**Carboxypeptidase family protein and a nanobody: recognition at a strand-and-loop surface**

The target is a carboxypeptidase family protein from Alphaproteobacteria, possibly a single domain of it, and the binder is a nanobody of 112 residues. Everything said here about structure and binding is computed, not measured.

Target sequence: MIRPALVLLLLGLSAGITQAQSPSATISGELSYPSDHIPQDLRICAISLLTREGICTSRKTRRGRVTRYELKVPPGSYHVHATTAEWDGPPAYYSEFVTCGLDIKCPSHKPIAVTVKAGERRDGVHPGDWYAN
Starting nanobody sequence: EVQLVESGGGLVQAGGSLRLSCVASGINYNLGFMAWYRQPPGNERDWVATIDEDDTRYADSVKGRFTVSRDNAKNTLYLQMNSLEPEDTATYYCWDMVTLIWGQGTLVTVSS

Predicted complex (target, then binder):
Amino acid sequence: MIRPALVLLLLGLSAGITQAQSPSATISGELSYPSDHIPQDLRICAISLLTREGICTSRKTRRGRVTRYELKVPPGSYHVHATTAEWDGPPAYYSEFVTCGLDIKCPSHKPIAVTVKAGERRDGVHPGDWYAN
Amino acid sequence: EVQLVESGGGLVQAGGSLRLSCVASGINYNLGFMAWYRQPPGNERDWVATIDEDDTRYADSVKGRFTVSRDNAKNTLYLQMNSLEPEDTATYYCWDMVTLIWGQGTLVTVSS
């Protein structure tokens, strides 16, 4: 006589699903550095202009000669910058200098506020202004 | 409106130490994105140190001698300066990386 082994299958999906994350947005762009390489420790942060909290990554994706980053952030407004221990200077922002073309004639290094909505994908945010002081 | 007020500057002999404070007022602050700059007499403003959440970074000229820290409960950013050299003579400014506001500066003079 074999006893039926009662295996209670506990449904393990309950608590994890009920803690659904807020809808996020994506900020992405290309990385640069005034050298022939991208530092391995290069860190990209989106800093909330409202809460003053930062969401950062050092994760990079390379395709050919282009190195990129991606950040998932709550909806909001951000300054985006890059830092590395190899750089003896201030952080590199996504700034008016970047959107002007990194040209000596560009008049401004002012960081650009990046405003994103829930579910939005905002590309072209290049934290490449290594030339502010 | 946000204000940043530096203090703790003064005259010190080479090899001495000072601690600078930067008090933020006018908002509820997380001081996780702040920097210190200095302006030597007759020169441009130079980067000294950055605090970025728990990550701190320093200019090569001050590495190992200067330490940045924060106390969010007191809305205060600190710069501990040890083994001071005459070339550290400058007006020291704190900078808020979120609002882009500068403090008024505090003068540090290091005599030989």

Residues are numbered sequentially along each chain, not by an antibody scheme. The site poses a mixed chemical problem. Target strands present two arginines, R43 and R52, beside the acidic E53, the histidines H79 and H81, the polar T83 and the greasy I47. Neighboring target loops add prolines P90, P91 and P111, along with G89, D88 and Y93. A binder has to answer the positive charges while covering the nonpolar ground between them. In the starting design, binder D52 and D55 form salt bridges with target R43, and binder D96 forms one with target R52. Binder F33, V98 and L100 supply nonpolar contacts. This design is the first current lead.

**1.** The first mutant carries F33L. Binder F33 sits in CDR1, where its ring packs against target I47, E53 and G54. After the replacement, the predicted affinity for the target is lower, and the current lead stays in place. The model no longer places the mutant confidently on the site, so there are no new contacts to read. Leucine is still nonpolar but has no aromatic ring, which may be what this spot misses.

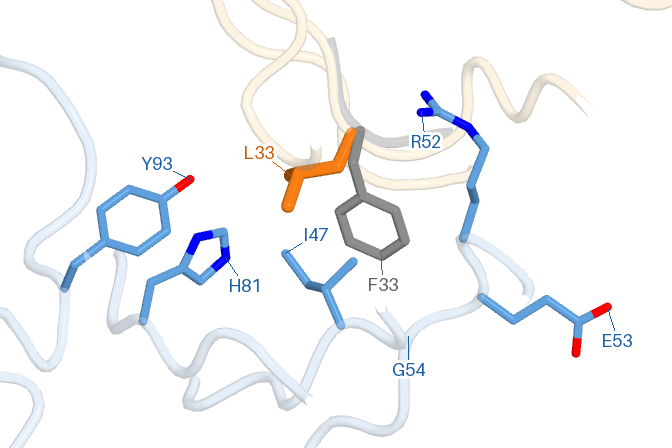
Close-up of F33L laid onto the earlier design's pose, with the old side chain gray, the new one orange and target residues I47, R52, E53, G54, H81 and Y93 blue. The close-ups each come from a single predicted structure, whose polar contacts are dashed; some don't hold up in repeat predictions, and the text doesn't count them.

**2.** The next mutant carries D96V. Binder D96, in CDR3, forms a salt bridge with target R52. Relative to the current lead, the replacement makes the nanobody a poorer predicted binder, and it is not carried forward. The model finds no dependable placement. Valine has no charge to offer an arginine, so the loss of that pairing is a likely reason.

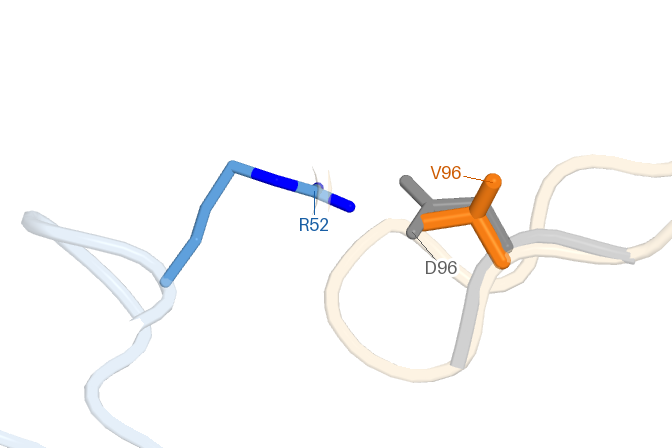
Close-up of D96V laid onto the earlier design's pose, with target residue R52.

**3.** The same position is tried with D96E, which keeps the negative charge facing target R52 but lengthens the side chain. Probably, by the model's estimate, this leaves the nanobody binding the target less tightly, so the current lead is unchanged. Again the complex has no trustworthy pose. Since the charge is retained, the size of the acid appears to matter here as well.

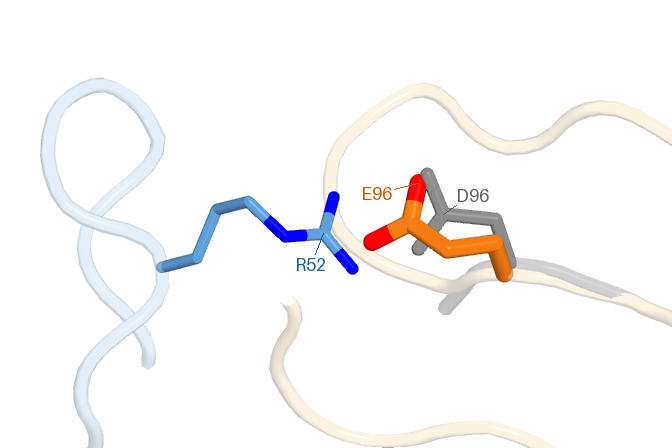
Close-up of D96E laid onto the earlier design's pose, with target residue R52.

**4.** This mutant carries V98W. Binder V98, in CDR3, is a small nonpolar contact for target L49 and R52. The mutant with tryptophan is predicted to underperform the current lead, and it is dropped. Its placement on the target is too uncertain to interpret. Tryptophan is far bulkier than valine, and the space around this position may not admit it.

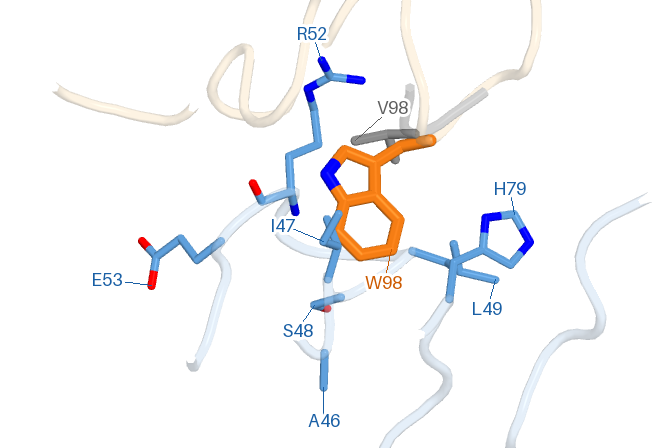
Close-up of V98W laid onto the earlier design's pose, with target residues A46, I47, S48, L49, R52, E53 and H79.

**5.** The replacement is M34Y. Binder M34 lies in CDR1 and makes only slight contact with target R52. On the prediction, tyrosine here seems to hurt binding, and the current lead stands. No reliable complex emerges from the model. So small a contact does not explain the result; the bulk and polarity of tyrosine may disturb the binder itself, but nothing here shows it.

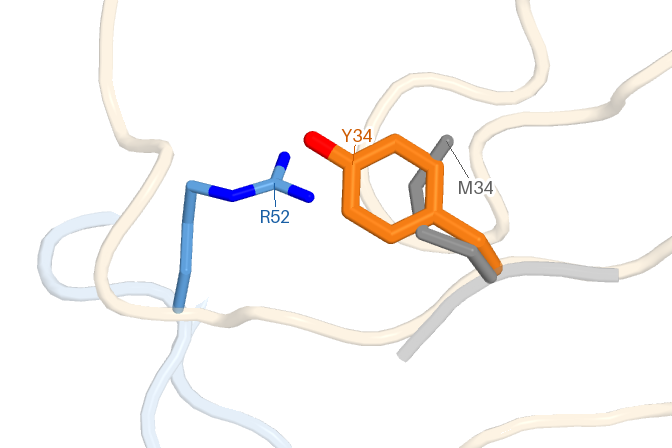
Close-up of M34Y laid onto the earlier design's pose, with target residue R52.

**6.** Position 34 of the binder is tried again with M34V, exchanging the long, flexible methionine that grazes target R52 for a shorter nonpolar residue. After the replacement, the predicted affinity is lower, and the mutant is set aside. The model cannot settle on a binding pose. Valine and tyrosine differ greatly in size and polarity, yet both fare worse than methionine, and the contacts do not say why.

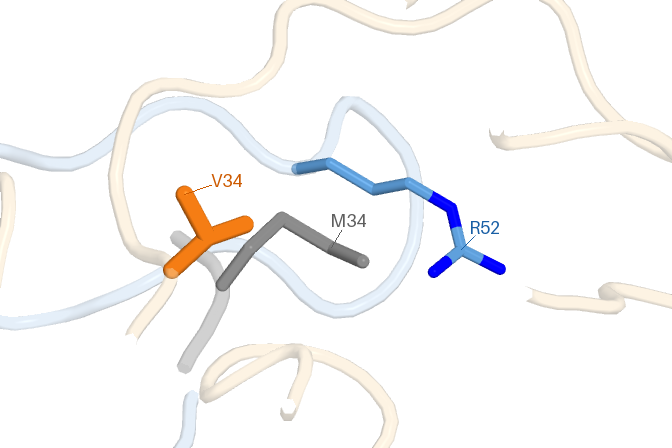
Close-up of M34V, with target residue R52.

**7.** This mutant carries F33T, returning to the CDR1 phenylalanine that covers target I47, E53 and G54. Relative to the current lead, it is a poorer predicted binder, and the lead is kept. Confidence in the modelled complex is lost here too. Threonine is small and partly polar, so it probably cannot replace the nonpolar surface of the ring, a reading that agrees with the leucine mutant.

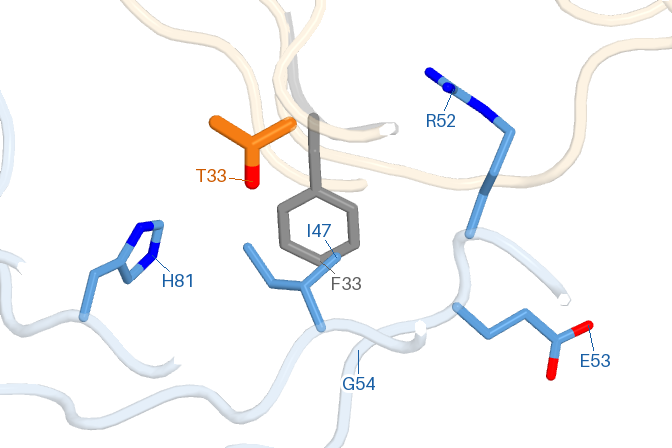
Close-up of F33T laid onto the earlier design's pose, with target residues I47, R52, E53, G54 and H81.

**8.** The replacement is I27Y, in CDR1, at a binder position with no steady contact to the target. Probably, it leaves the nanobody binding just as tightly, as far as the model can tell, and the current lead is retained. Tyrosine makes no steady contact either. Elsewhere, binder F33 loses its packing on target E53, and binder R57 loses its salt bridge with target D41. A side chain that does not engage the target would be expected to matter little.

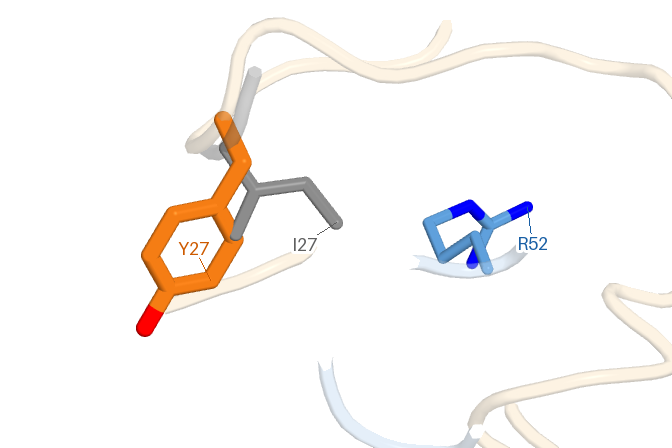
Close-up of I27Y, with target residue R52.

**9.** Two replacements come together, Y29F and M97F. Binder Y29, in CDR1, packs on target R52; binder M97, in CDR3, lies loosely near target H79, H81, P91 and Y93. The double mutant is predicted to underperform the current lead and is not adopted. Its pose is not dependable. Y29F removes a hydroxyl and M97F adds a ring, but the pair cannot show which change is responsible.

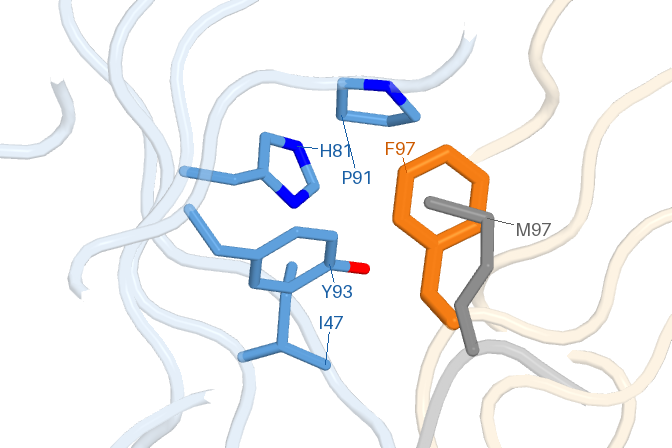
Close-up of the M97F replacement in this double mutant, with target residues I47, H81, P91 and Y93.

**10.** This mutant combines R57D and Y58V, both in CDR2. Binder R57 forms a salt bridge with target D41 and packs on target T83 and T84, while binder Y58 has no steady target contact. Together the replacements seem to hurt binding, on the prediction, and the lead does not change. The model gives no firm placement. Reversing the charge opposite target D41 is a plausible cause, though Y58V is not separately tested.

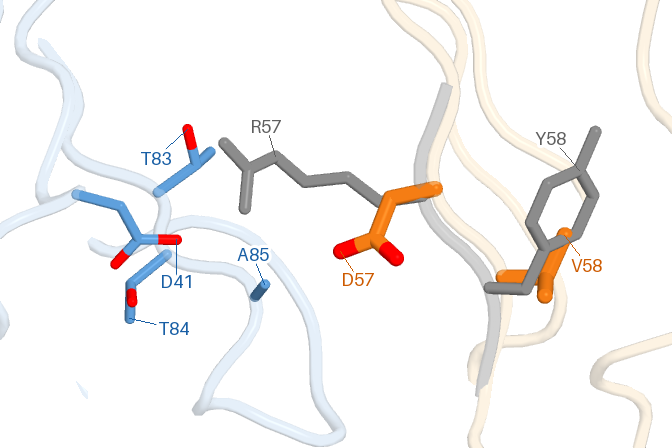
Close-up of R57D and Y58V laid onto the earlier design's pose, with target residues D41, T83, T84 and A85.

**11.** Binder position 27 returns with I27V, a modest trimming of a CDR1 side chain that has no steady target contact. After the replacement, the predicted affinity is about the same, so the current lead is kept. Valine also touches nothing steadily, and binder F33 again loses its packing on target E53. The likely reason is the one suggested for tyrosine: this side chain does little at the interface.

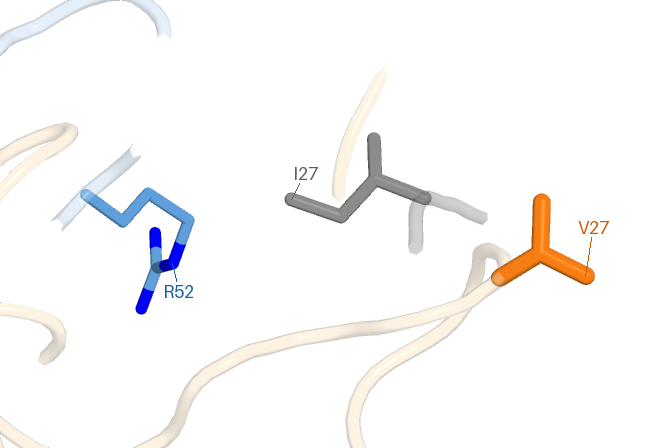
Close-up of I27V, with target residue R52.

**12.** E53W and W95L are made together. Binder E53, in CDR2, hydrogen-bonds through its side chain to the backbone of target G54; binder W95, in CDR3, packs on target Y93. Relative to the current lead, the double mutant is a poorer predicted binder and is discarded. No confident complex is modelled. One change removes an acid and the other an aromatic partner for a tyrosine; either could contribute, and the pair does not separate them.

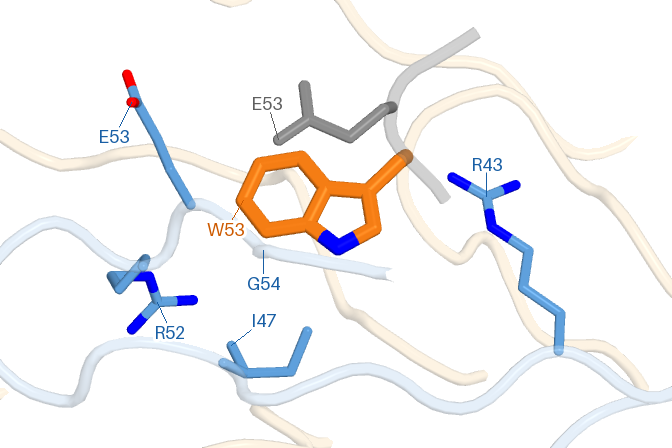
Close-up of the E53W replacement in this double mutant, with target residues R43, I47, R52, E53 and G54.

**13.** The replacement is D52E, in CDR2, where binder D52 forms a salt bridge with target R43. Probably, it leaves the nanobody binding the target far more tightly, according to the model, and this mutant becomes the current lead. E52 keeps the salt bridge and adds hydrogen bonds to target H81 and T83. Binder F33 gains packing on target C56 but loses E53, and binder D55 now also packs on target R43. The longer acid probably reaches more polar partners without giving up its charge pairing.

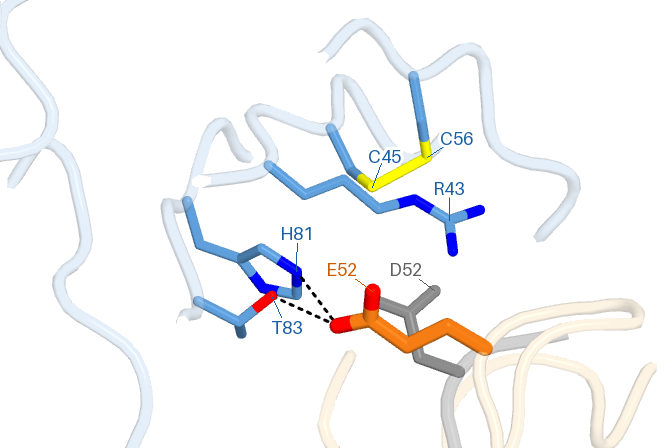
Close-up of D52E, with target residues R43, C45, C56, H81 and T83.

**14.** M97F is now made alone, on the lead that carries E52. Here binder M97 contributes a backbone hydrogen bond to target Y93. The mutant with phenylalanine is predicted to outbind the current lead and takes its place. F97 keeps the backbone bond and packs on target I47, H81, T83 and P91. Binder Y37 gains contact with target G89, and binder I27 with target R52, while binder Y29 loses its packing on R52, E52 its bond to T83, and V98 a backbone bond to H79. The broad aromatic surface probably outweighs these losses.

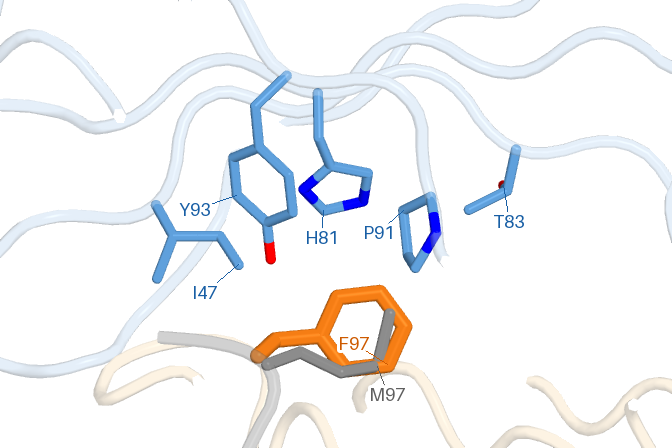
Close-up of M97F made alone, with target residues I47, H81, T83, P91 and Y93.

**15.** The last mutant pairs F33Y with R57L. In the current lead, binder F33 packs on target C45, I47, G54 and C56. Binder R57 engages target D41 and T83 but lies close to the like charge of target R43. On the prediction, the pair seems to help binding, and this mutant becomes the lead. Y33 keeps its packing on I47 and G54, and L57 keeps T83. The pose shifts: binder W47 now packs on target G89 and P90, and T50 on P91, while Y37 loses G89. Removing the charge near R43 may help, but the two replacements are not separated.

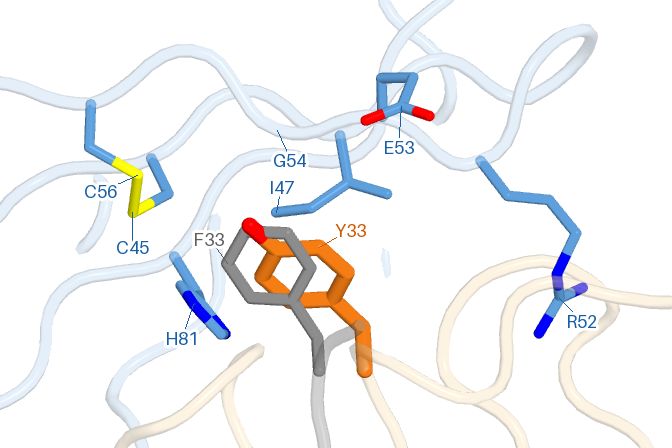
Close-up of the F33Y replacement in this double mutant, with target residues C45, I47, R52, E53, G54, C56 and H81.

The best design overall is this last one, carrying D52E, M97F, F33Y and R57L, and it is predicted to bind far better than the starting nanobody.

Final nanobody sequence: EVQLVESGGGLVQAGGSLRLSCVASGINYNLGYMAWYRQPPGNERDWVATIEEDDTLYADSVKGRFTVSRDNAKNTLYLQMNSLEPEDTATYYCWDFVTLIWGQGTLVTVSS

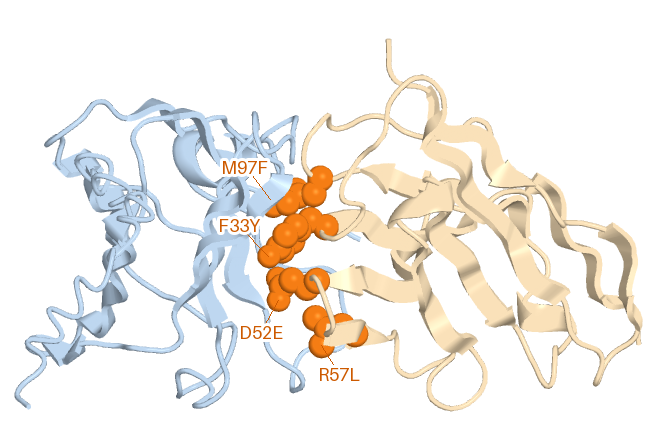
The whole final complex, target pale blue and binder pale orange, with the side chains that differ from the start (Y33, E52, L57 and F97) as orange spheres.

What this target wants, as far as the predictions go, is acids for its arginines and aromatic surface between them. At binder position 52 they favor glutamate, which pairs with target R43 and also reaches H81 and T83. At 96 they favor aspartate facing target R52; both valine and the longer glutamate do worse, so the right acid differs from one arginine to the other. Position 97 favors phenylalanine over methionine in the lead containing E52. Its earlier failure alongside Y29F, on a different background, leaves open whether Y29 needs its hydroxyl.

Position 33 favors an aromatic ring: leucine and threonine both fare worse, whereas tyrosine is accepted in combination with R57L. Leucine at 57 shares that doubt, and aspartate there is best avoided, though it was tried only with Y58V. Position 98 favors compact valine over tryptophan, and 34 favors methionine for reasons the contacts do not reveal. Position 27 tolerates change. Binder E53 and W95 are best left alone until each is tested singly.